User: The target is a thioesterase domain-containing protein from asterids.

Target sequence: MGAVDKIKPEHNVKDSFSSLVGGVLKVISIERGKISCSLDVKSPILNAYDGMHGGAVAAVAERIAIACVRTIIGKEKDIFLSELSISYLSAAPKKVELVVDGSVIKSGRNVTVVAVDFRLKESGRLAYMTRATFYNMPVSSL

Starting minibinder: SLEELIEEYNKITDEKQAVLDELLRFLEEHENEKGKPEYEEEYAKYAKPLRELDEALAEIMDELAEMVAEEEES

A model of the two together, with the target as the first chain:
């Protein structure tokens, strides 16, 4: 049972799981269509095998992807996550530092695709490869 | 500035991680006391600042993204 599972939902920490895991990121840099963050693999994002929890990978990827989209799409448009794919390529064990890079790889009128890749800082080895697809629509024009 | 907002974000992340470390230690040390009034009161002392820190991080990330988007549209 991972550390995340011990946090009570009634105290609103479990209910904001994506915010919880996103809040363990440090920003290295941010620019139009790109964000780079660092993340230490430790509690609360550990699974039962002392590696990064797969749910934490998804939550971090989504948070970073949203930030990437917002660097190119302002609040005049709603964005809607329609797909998130994750390839768990290798383990990220406890006490490893990851660099997590988000980049917009396609920006169309209504669709934006973001790549969010997790690499071990020391070796550069790709541990998780993710792709997030967003639809965007004007908030007030309809 | 962008650099100042990044520094602020990262400072709050460090603060959140410190609170999370304390909460997780509390949960592990007091697992058998779940449900008691003293346990619930102590839990809330951690949960409240964690929620406030999460909200601050989300707001700053929105500001970072907006600043970057606006600077490129000029």
């Amino acid at each position: 049972m991972g550390a995340v599972d011990k946090i009570k939902p009634e105290h609103n920490v479990k209910d904001s799981f994506s915010s919880l895991v996103g809040g363990v990121l440090k920003v290295i840099s941010i620019e139009r269509g790109k964000i780079s963050c660092s993340l230490d693999v430790k509690s609360p994002i550990l699974n039962a095998y002392d590696g990064m929890h797969g749910g934490a990978v998804a939550a971090v990827a989504e948070r970073i992807a949203i930030a990437c989209v917002r660097t190119i799409i302002g609040k005049e448009k709603d964005i809607f996550l329609s797909e998130l794919s994750i390839s768990y390529l290798s383990a990220a064990p406890k006490k490893v530092e990851l660099v997590v890079d988000g980049s917009v790889i396609k920006s169309g009128r209504n669709v934006t695709v973001v790549a969010v890749d997790f690499r071990l800082k020391e070796s550069g080895r790709l541990a998780y490869m993710t792709r997030a697809t967003f639809y965007n629509m004007p908030v007030s024009s309809l | 500035s962008l650099e100042e907002l990044i520094e602020e974000y990262n400072k709050i992340t460090d603060e959140k991680q410190a609170v999370l470390d304390e909460l997780l230690r509390f949960l592990e040390e007091h697992e058998n006391e779940k449900g008691k009034p003293e346990y619930e009161e102590e839990y809330a002392k951690y949960a409240k600042p964690l929620r406030e820190l999460d909200e601050a991080l989300a707001e700053i990330m929105d500001e970072l993204a907006e600043m970057v988007a606006e600077e490129e549209e000029s």

Model: All structures and binding effects here are predicted by computation, not measured in a laboratory.

User: What is the net effect on binding of Leu57→Tyr?

Model: A large predicted loss. Leu57, in the binder's second helix, rests on target Gly23. Tyrosine instead meets Gly22 and hydrogen-bonds to its backbone, but the ring may be too bulky this close to the target's main chain.

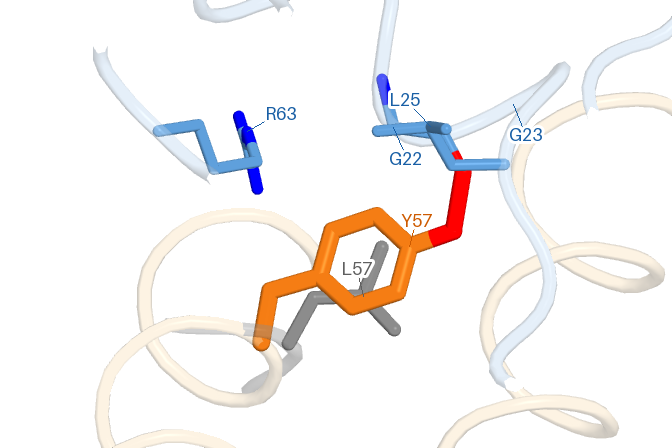
Leu57→Tyr near target Gly22 and Gly23, with the old side chain gray, the new one orange and target residues blue. Throughout, dashed lines are the polar contacts of just the one model drawn; the discussion ignores those that don't recur across predictions.

User: Does Leu2→Tyr/Tyr9→Phe/Tyr39→Arg/Met61→Gly bind worse than the parent sequence?

Model: Yes, far worse in prediction, with no reliable placement. In the parent sequence, Leu2, Tyr9 and Met61 cover hydrophobic target residues Ile30, Val27, Ile35 and Ala67, while Tyr39 grazes Lys8. Glycine removes a packing side chain and can weaken a helix, but no substitution is isolated.

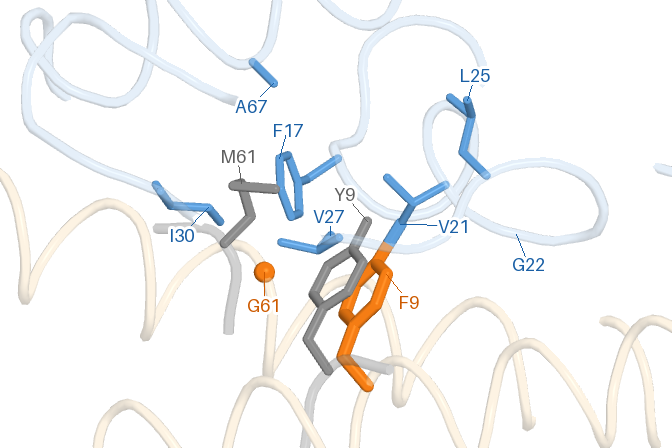
Tyr9→Phe and Met61→Gly with target Val27, Ile30 and Ala67.

User: Say what Glu28→Gln does to the interaction.

Model: Nothing notable; the predicted interaction holds. Either side chain in the first helix only brushes target Lys6, so the charge seems dispensable. Glu28 stays.

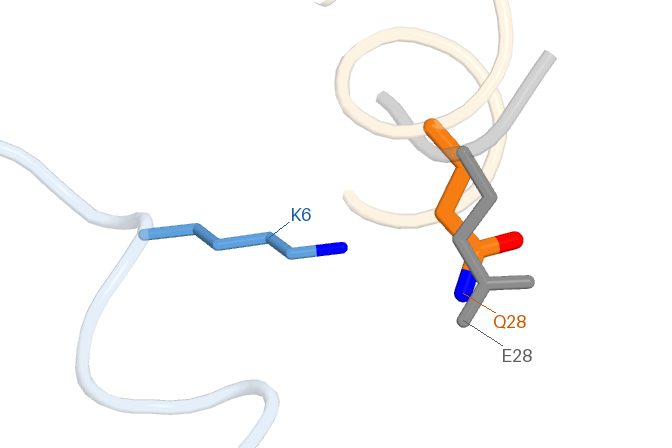
Glu28→Gln beside target Lys6.

User: What happens if we go with Leu2→Phe/Leu24→Tyr/Leu27→Trp/Glu28→Ile?

Model: Predicted binding gets weaker. Phe2 holds target Ile30 less closely, Tyr24 stays on Ser43 and Pro44, Trp27 moves from Lys6 to Phe17, and Ile28 has no lasting contact. Binder Asp54 and Met61 also lose packing, so the larger rings may seat the helices poorly.

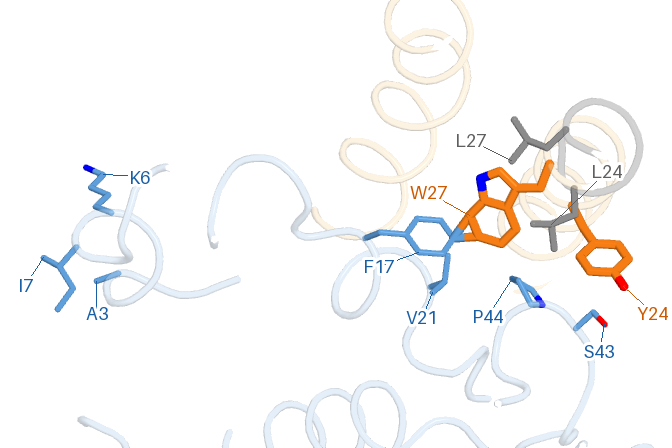
Leu24→Tyr and Leu27→Trp near target Lys6, Phe17, Ser43 and Pro44.

User: What net effect does Glu28→Asp have?

Model: Essentially none is predicted. Aspartate turns a glancing contact with target Lys6 into a salt bridge, but exposed ion pairs compete with water and often add little. The parent sequence stands.

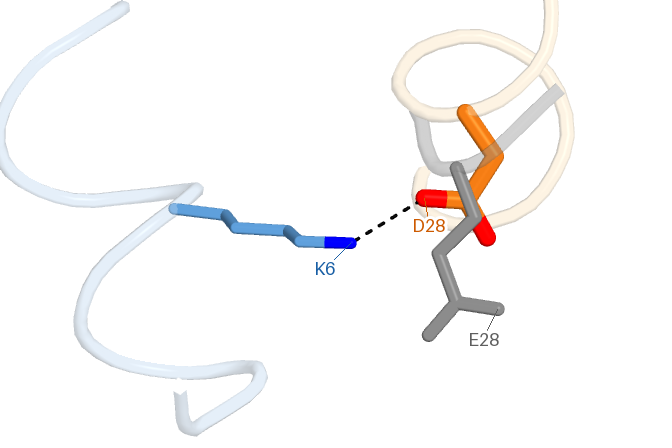
Glu28→Asp beside target Lys6.

User: Is the Leu27→Met candidate worse at binding than the parent sequence?

Model: No, it is predicted to be better, and becomes the parent sequence. The contacts don't explain why: flexible methionine gives up leucine's packing on target Lys6, binder Asp54 loses Ser19, and binder Lys16 approaches the similarly charged Arg63.

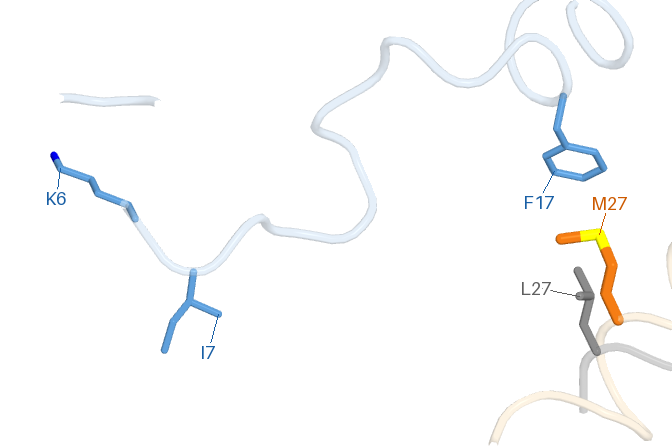
Leu27→Met near target Lys6, Ile7 and Phe17.

User: Say what Leu24→Tyr does on its own.

Model: It loosens the modelled interaction. Both side chains lie against target Ser43 and Pro44, so the larger, more polar ring finds no new partner. Leucine apparently fits better.

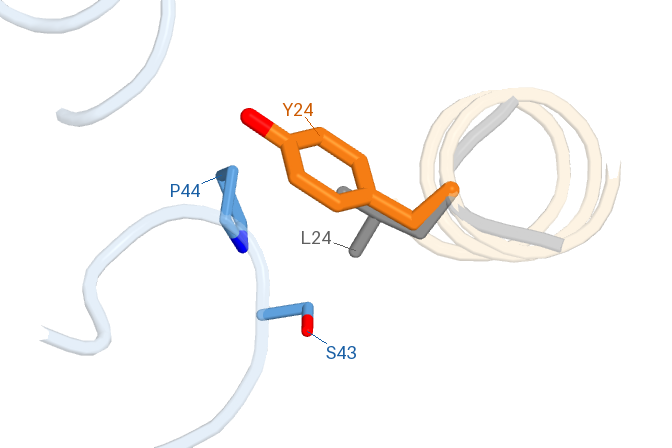
Leu24→Tyr by target Ser43 and Pro44, with the old binder overlaid on the new pose.

User: What happens with Thr13→Ala/Lys16→Arg/Asp62→Glu?

Model: Binding is expected to weaken. Ala13 loses threonine's packing on target Val24 and its hydrogen bond to the Leu25 backbone. Arg16 packs on target Leu20 and Gly23 but loses lysine's backbone bond, while position 62 stays out of steady contact. The binder shifts, and the cause can't be pinned on one substitution.

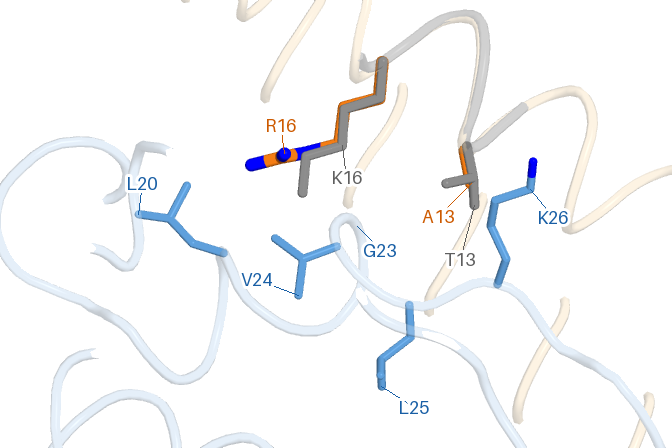
Lys16→Arg and Thr13→Ala near target Leu20, Gly23 and Leu25, with the old binder overlaid on the new pose.

User: What is the net effect of Leu20→Trp/Leu50→Met/Ala65→Tyr?

Model: A net loss in predicted binding. Trp20 reaches beyond target Pro44 to Ala3, Ile7 and Leu20, Met50 loses a faint contact, and Tyr65 adds Ala67 to alanine's partners, Arg70 and Thr71. But the binder moves, and its Leu2 and Met61 leave Ile30 and Ile35, suggesting that added bulk displaces existing packing.

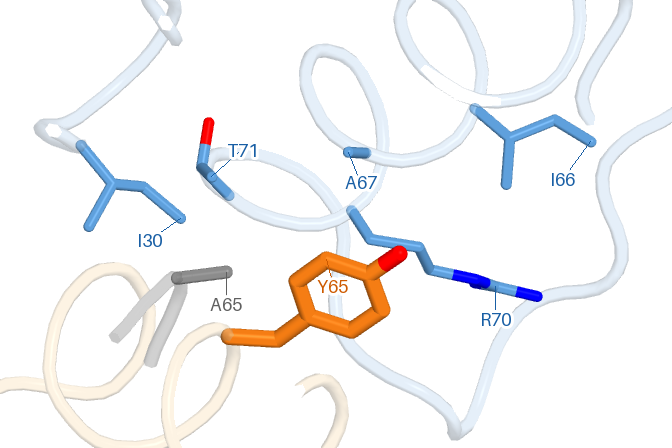
Ala65→Tyr among target Ile30, Ala67, Arg70 and Thr71.

User: Does Ala65→Tyr alone bind worse than the parent sequence?

Model: Yes, the prediction is worse. Tyrosine gains target Ile30 and Ala67, and binder Asp62 pairs with Lys75, but Leu2 loses Ile30 and Met61 loses Ile35 and Ala67. The ring seems to crowd out its own neighbours.

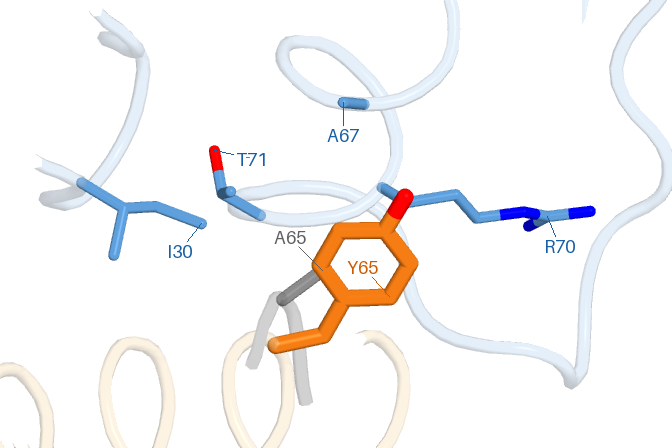
Ala65→Tyr against target Ile30, Ala67, Arg70 and Thr71.

User: Say what Tyr43→Lys/Leu64→Ile/Ala65→Met does to the interaction.

Model: It loosens it, as modelled. Lys43 drops tyrosine's light touch on target Ser16 and Phe17, Ile64 keeps Ile30, and Met65 spreads onto Ile30 and Ala67. The binder shifts, costing Leu2 its packing and Thr13 its backbone bond. Crowding at 65 is again plausible, though not isolated.

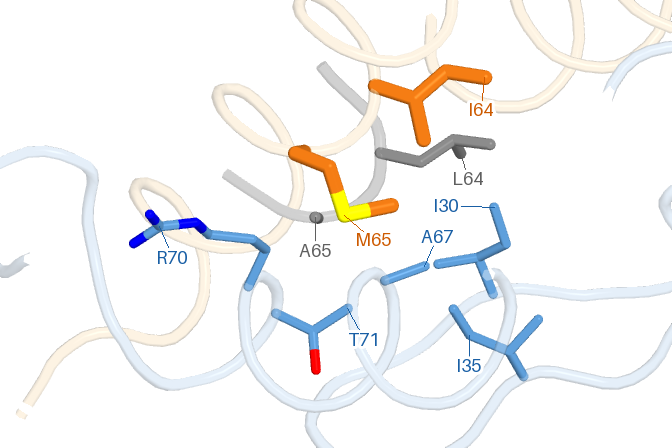
Ala65→Met and Leu64→Ile near target Ile30, Ile35 and Ala67.

User: What happens if we go with Thr13→Ala/Ala65→Gly/Ala69→Leu?

Model: Predicted binding improves, and this candidate becomes the parent sequence. Ala13 gives up the bond to target Leu25, Gly65 only skims Arg70 and Thr71, and Leu69 extends from Thr71 to hydrophobic Ile72. Binder Lys16, Asp54 and Asp62 also gain packing. Less bulk at 65 with more at 69 may suit this target helix, though the credit is shared.

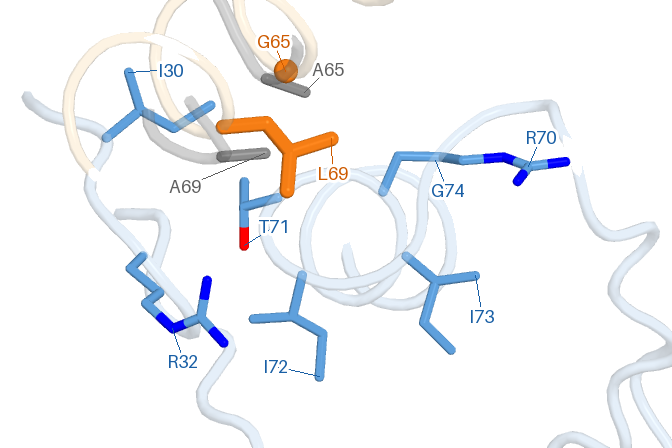
Ala69→Leu and Ala65→Gly near target Arg70, Thr71 and Ile72.

User: What net effect comes from Tyr43→Glu/Asp62→Phe/Leu69→Phe?

Model: No real change is predicted, so the parent sequence stays. Position 43 moves from target Ser16 to Phe17, Phe62 trades a Lys75 salt bridge for packing on Ile66 and Arg70, and Phe69 adds Ile73 and Gly74. As the binder shifts, its Tyr9 gains contacts and Lys16 loses Ser19, so gains and losses may cancel.

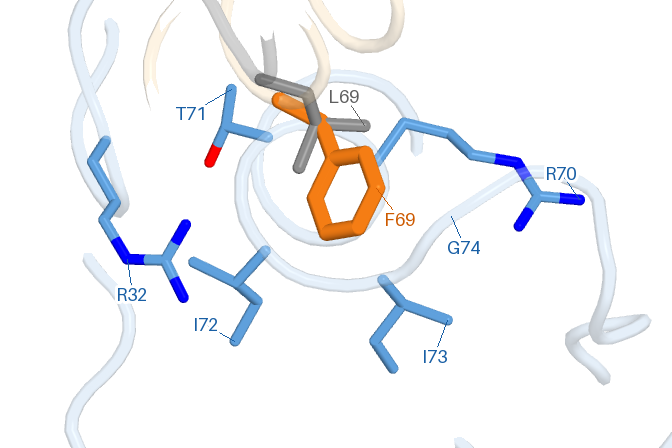
Leu69→Phe near target Thr71, Ile72, Ile73 and Gly74.

User: Is Tyr9→Glu/Lys16→Met/Leu50→Val worse at binding than the parent sequence?

Model: Yes, it is predicted to be much worse. Glu9 loses the ring's packing on target Val27, Met16 cannot keep lysine's hydrogen bonds to the Ser19 and Gly23 backbone, and position 50 still just grazes Ser19. The binder shifts; charge beside a hydrophobic patch and the lost bonds are both possible causes.

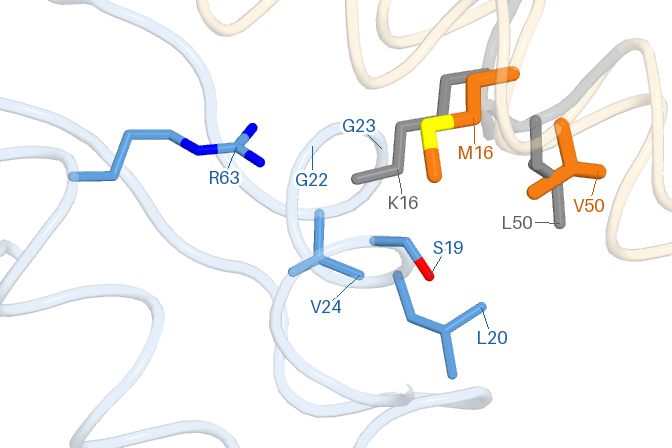
Lys16→Met and Leu50→Val near target Ser19, Leu20 and Gly23.

User: Say what Asp14→Asn/Val68→Ser/Glu72→Trp does to the interaction.

Model: It greatly loosens the predicted interaction, leaving no trustworthy pose. In the parent sequence, Asp14 pairs with target Lys26, Val68 nestles among Ile30, Glu31, Arg32 and Thr71, and Glu72 lies on Arg32. Removing acids beside basic target residues may contribute.

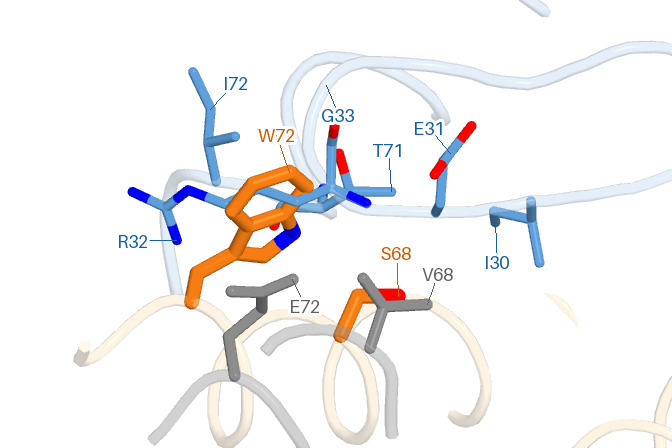
Val68→Ser and Glu72→Trp near target Ile30, Arg32 and Thr71, with the candidate overlaid on the earlier pose.

User: What happens with Tyr9→His/Gln17→Glu/Met61→Leu/Asp62→Glu?

Model: Binding is predicted to improve, making this the parent sequence. His9 keeps a ring on target Val27. Glu17 keeps Val24 and forms a salt bridge with Lys42, despite nearby Asp40. Leu61 adds Arg63 and Ile64 to Ile35 and Ala67, and Glu62 switches its salt bridge from Lys75 to Arg70. The binder shifts, its Asp21 also pairing with Lys42 while Lys16 loses Ser19. Fuller packing and complementary charges probably act together.

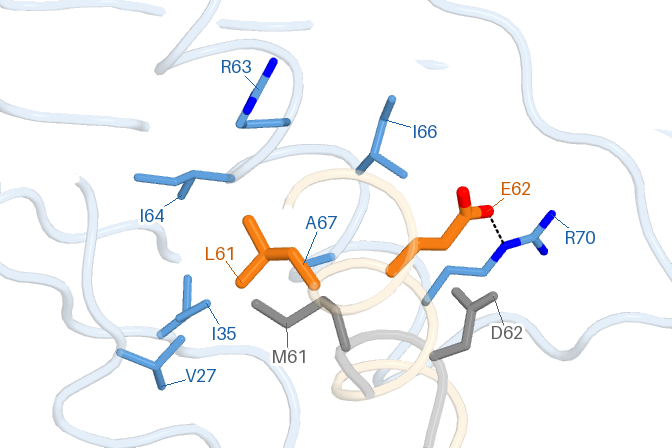
Met61→Leu and Asp62→Glu among target Ile35, Arg63, Ile64, Ala67 and Arg70.

User: What is the net effect of Val68→Ser alone?

Model: No net effect is predicted, and Val68 stays. The smaller, polar serine keeps target Ile30 but loses Glu31 and Thr71. This suggests it is not the sole cause of the earlier three-substitution loss, although the parent sequence differs.

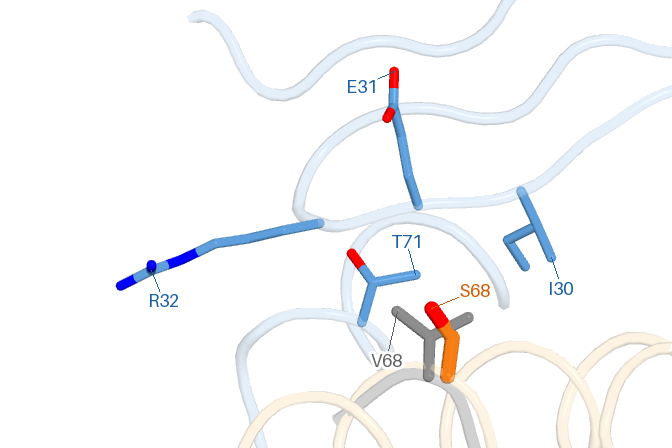
Val68→Ser near target Ile30, Glu31 and Thr71.

User: Does His9→Phe/Asn10→Asp/Arg51→Thr/Glu66→Lys bind worse than the parent sequence?

Model: Yes, far worse as computed, and its placement is uncertain. In the parent sequence, His9 covers target Val27, Asn10 hydrogen-bonds to that residue's backbone, Arg51 has no steady partner, and Glu66 pairs with Arg70. Aspartate lacks asparagine's hydrogen-bond donor, and lysine would face target Arg70 and Lys75; either could hurt.

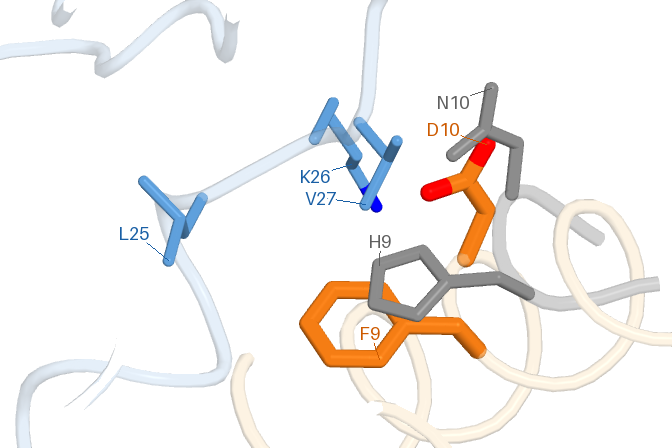
His9→Phe and Asn10→Asp near target Leu25, Lys26 and Val27.

User: Say what Asn10→Tyr/Glu66→Gln/Glu72→Asp does to the interaction.

Model: It sharply loosens the modelled interaction, and the binder docks differently. Tyr10 abandons target Lys26 and the Val27 backbone, barely reaching Gly54 and Gly55. Gln66 loses the Arg70 salt bridge, and Asp72 pairs with Lys42 instead of Arg32. The original polar contacts may jointly set the orientation.

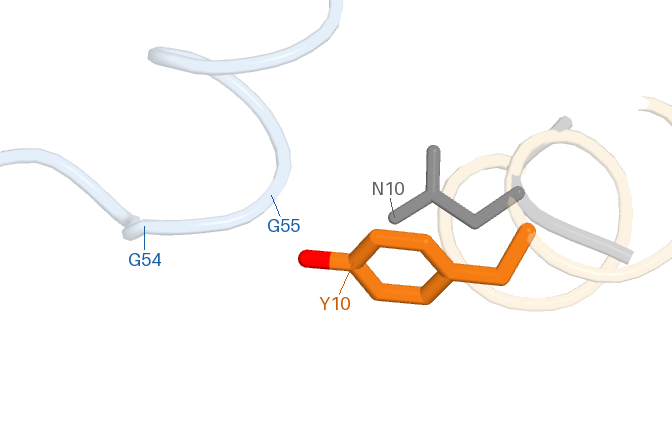
Asn10→Tyr near target Gly54 and Gly55, with the old binder overlaid on the new pose.

User: Which design is best overall?

Model: The one carrying Tyr9→His/Thr13→Ala/Gln17→Glu/Leu27→Met/Met61→Leu/Asp62→Glu/Ala65→Gly/Ala69→Leu. It is predicted to bind far better than the start, with a confidently modelled interface.

Final sequence: SLEELIEEHNKIADEKEAVLDELLRFMEEHENEKGKPEYEEEYAKYAKPLRELDEALAEILEELGEMVLEEEES

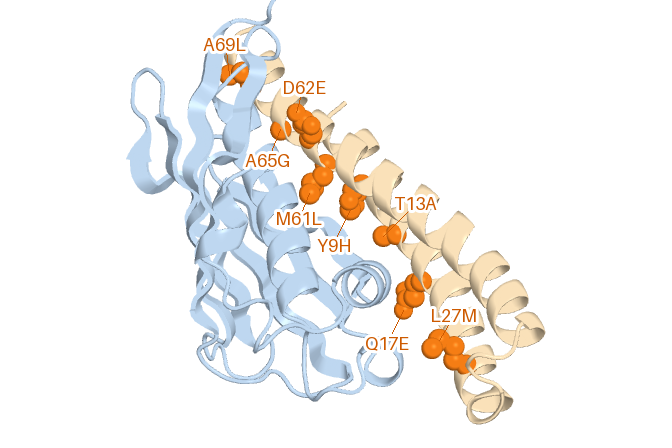
The final complex, with the target pale blue, the binder pale orange and side chains that differ from the start as orange spheres.

User: What does this target want from a binder?

Model: The predictions favor moderately sized hydrophobic side chains surrounded by acids. In the binder's first helix, Leu2 covers target Ile30, while Ile6 and the ring at 9 cover Val27. Asn10 and Lys16 hydrogen-bond to target backbone, and Met27 now rests on Ile45. In the second helix, Leu61 packs on target Ile35, Ile64 and Ala67, and Leu69 on Thr71, Ile72 and Ile73.

Binder acids meet the target's basic residues: Asp14 pairs with Lys26, Glu17 and Asp21 with Lys42, Asp54 with Arg63, Glu62 and Glu66 with Arg70, Glu70 with Lys75, and Glu72 with Arg32. Positions 28 and 68 tolerate the single substitutions tried.

The predictions favor keeping position 65 small and avoiding tyrosine at 24, 57 and 65. Replacing Asn10, Lys16 or the acids at 14, 66 and 72 also looks risky, though that evidence comes only from combined substitutions. Extra contacts seem to help little when they displace packing already in place.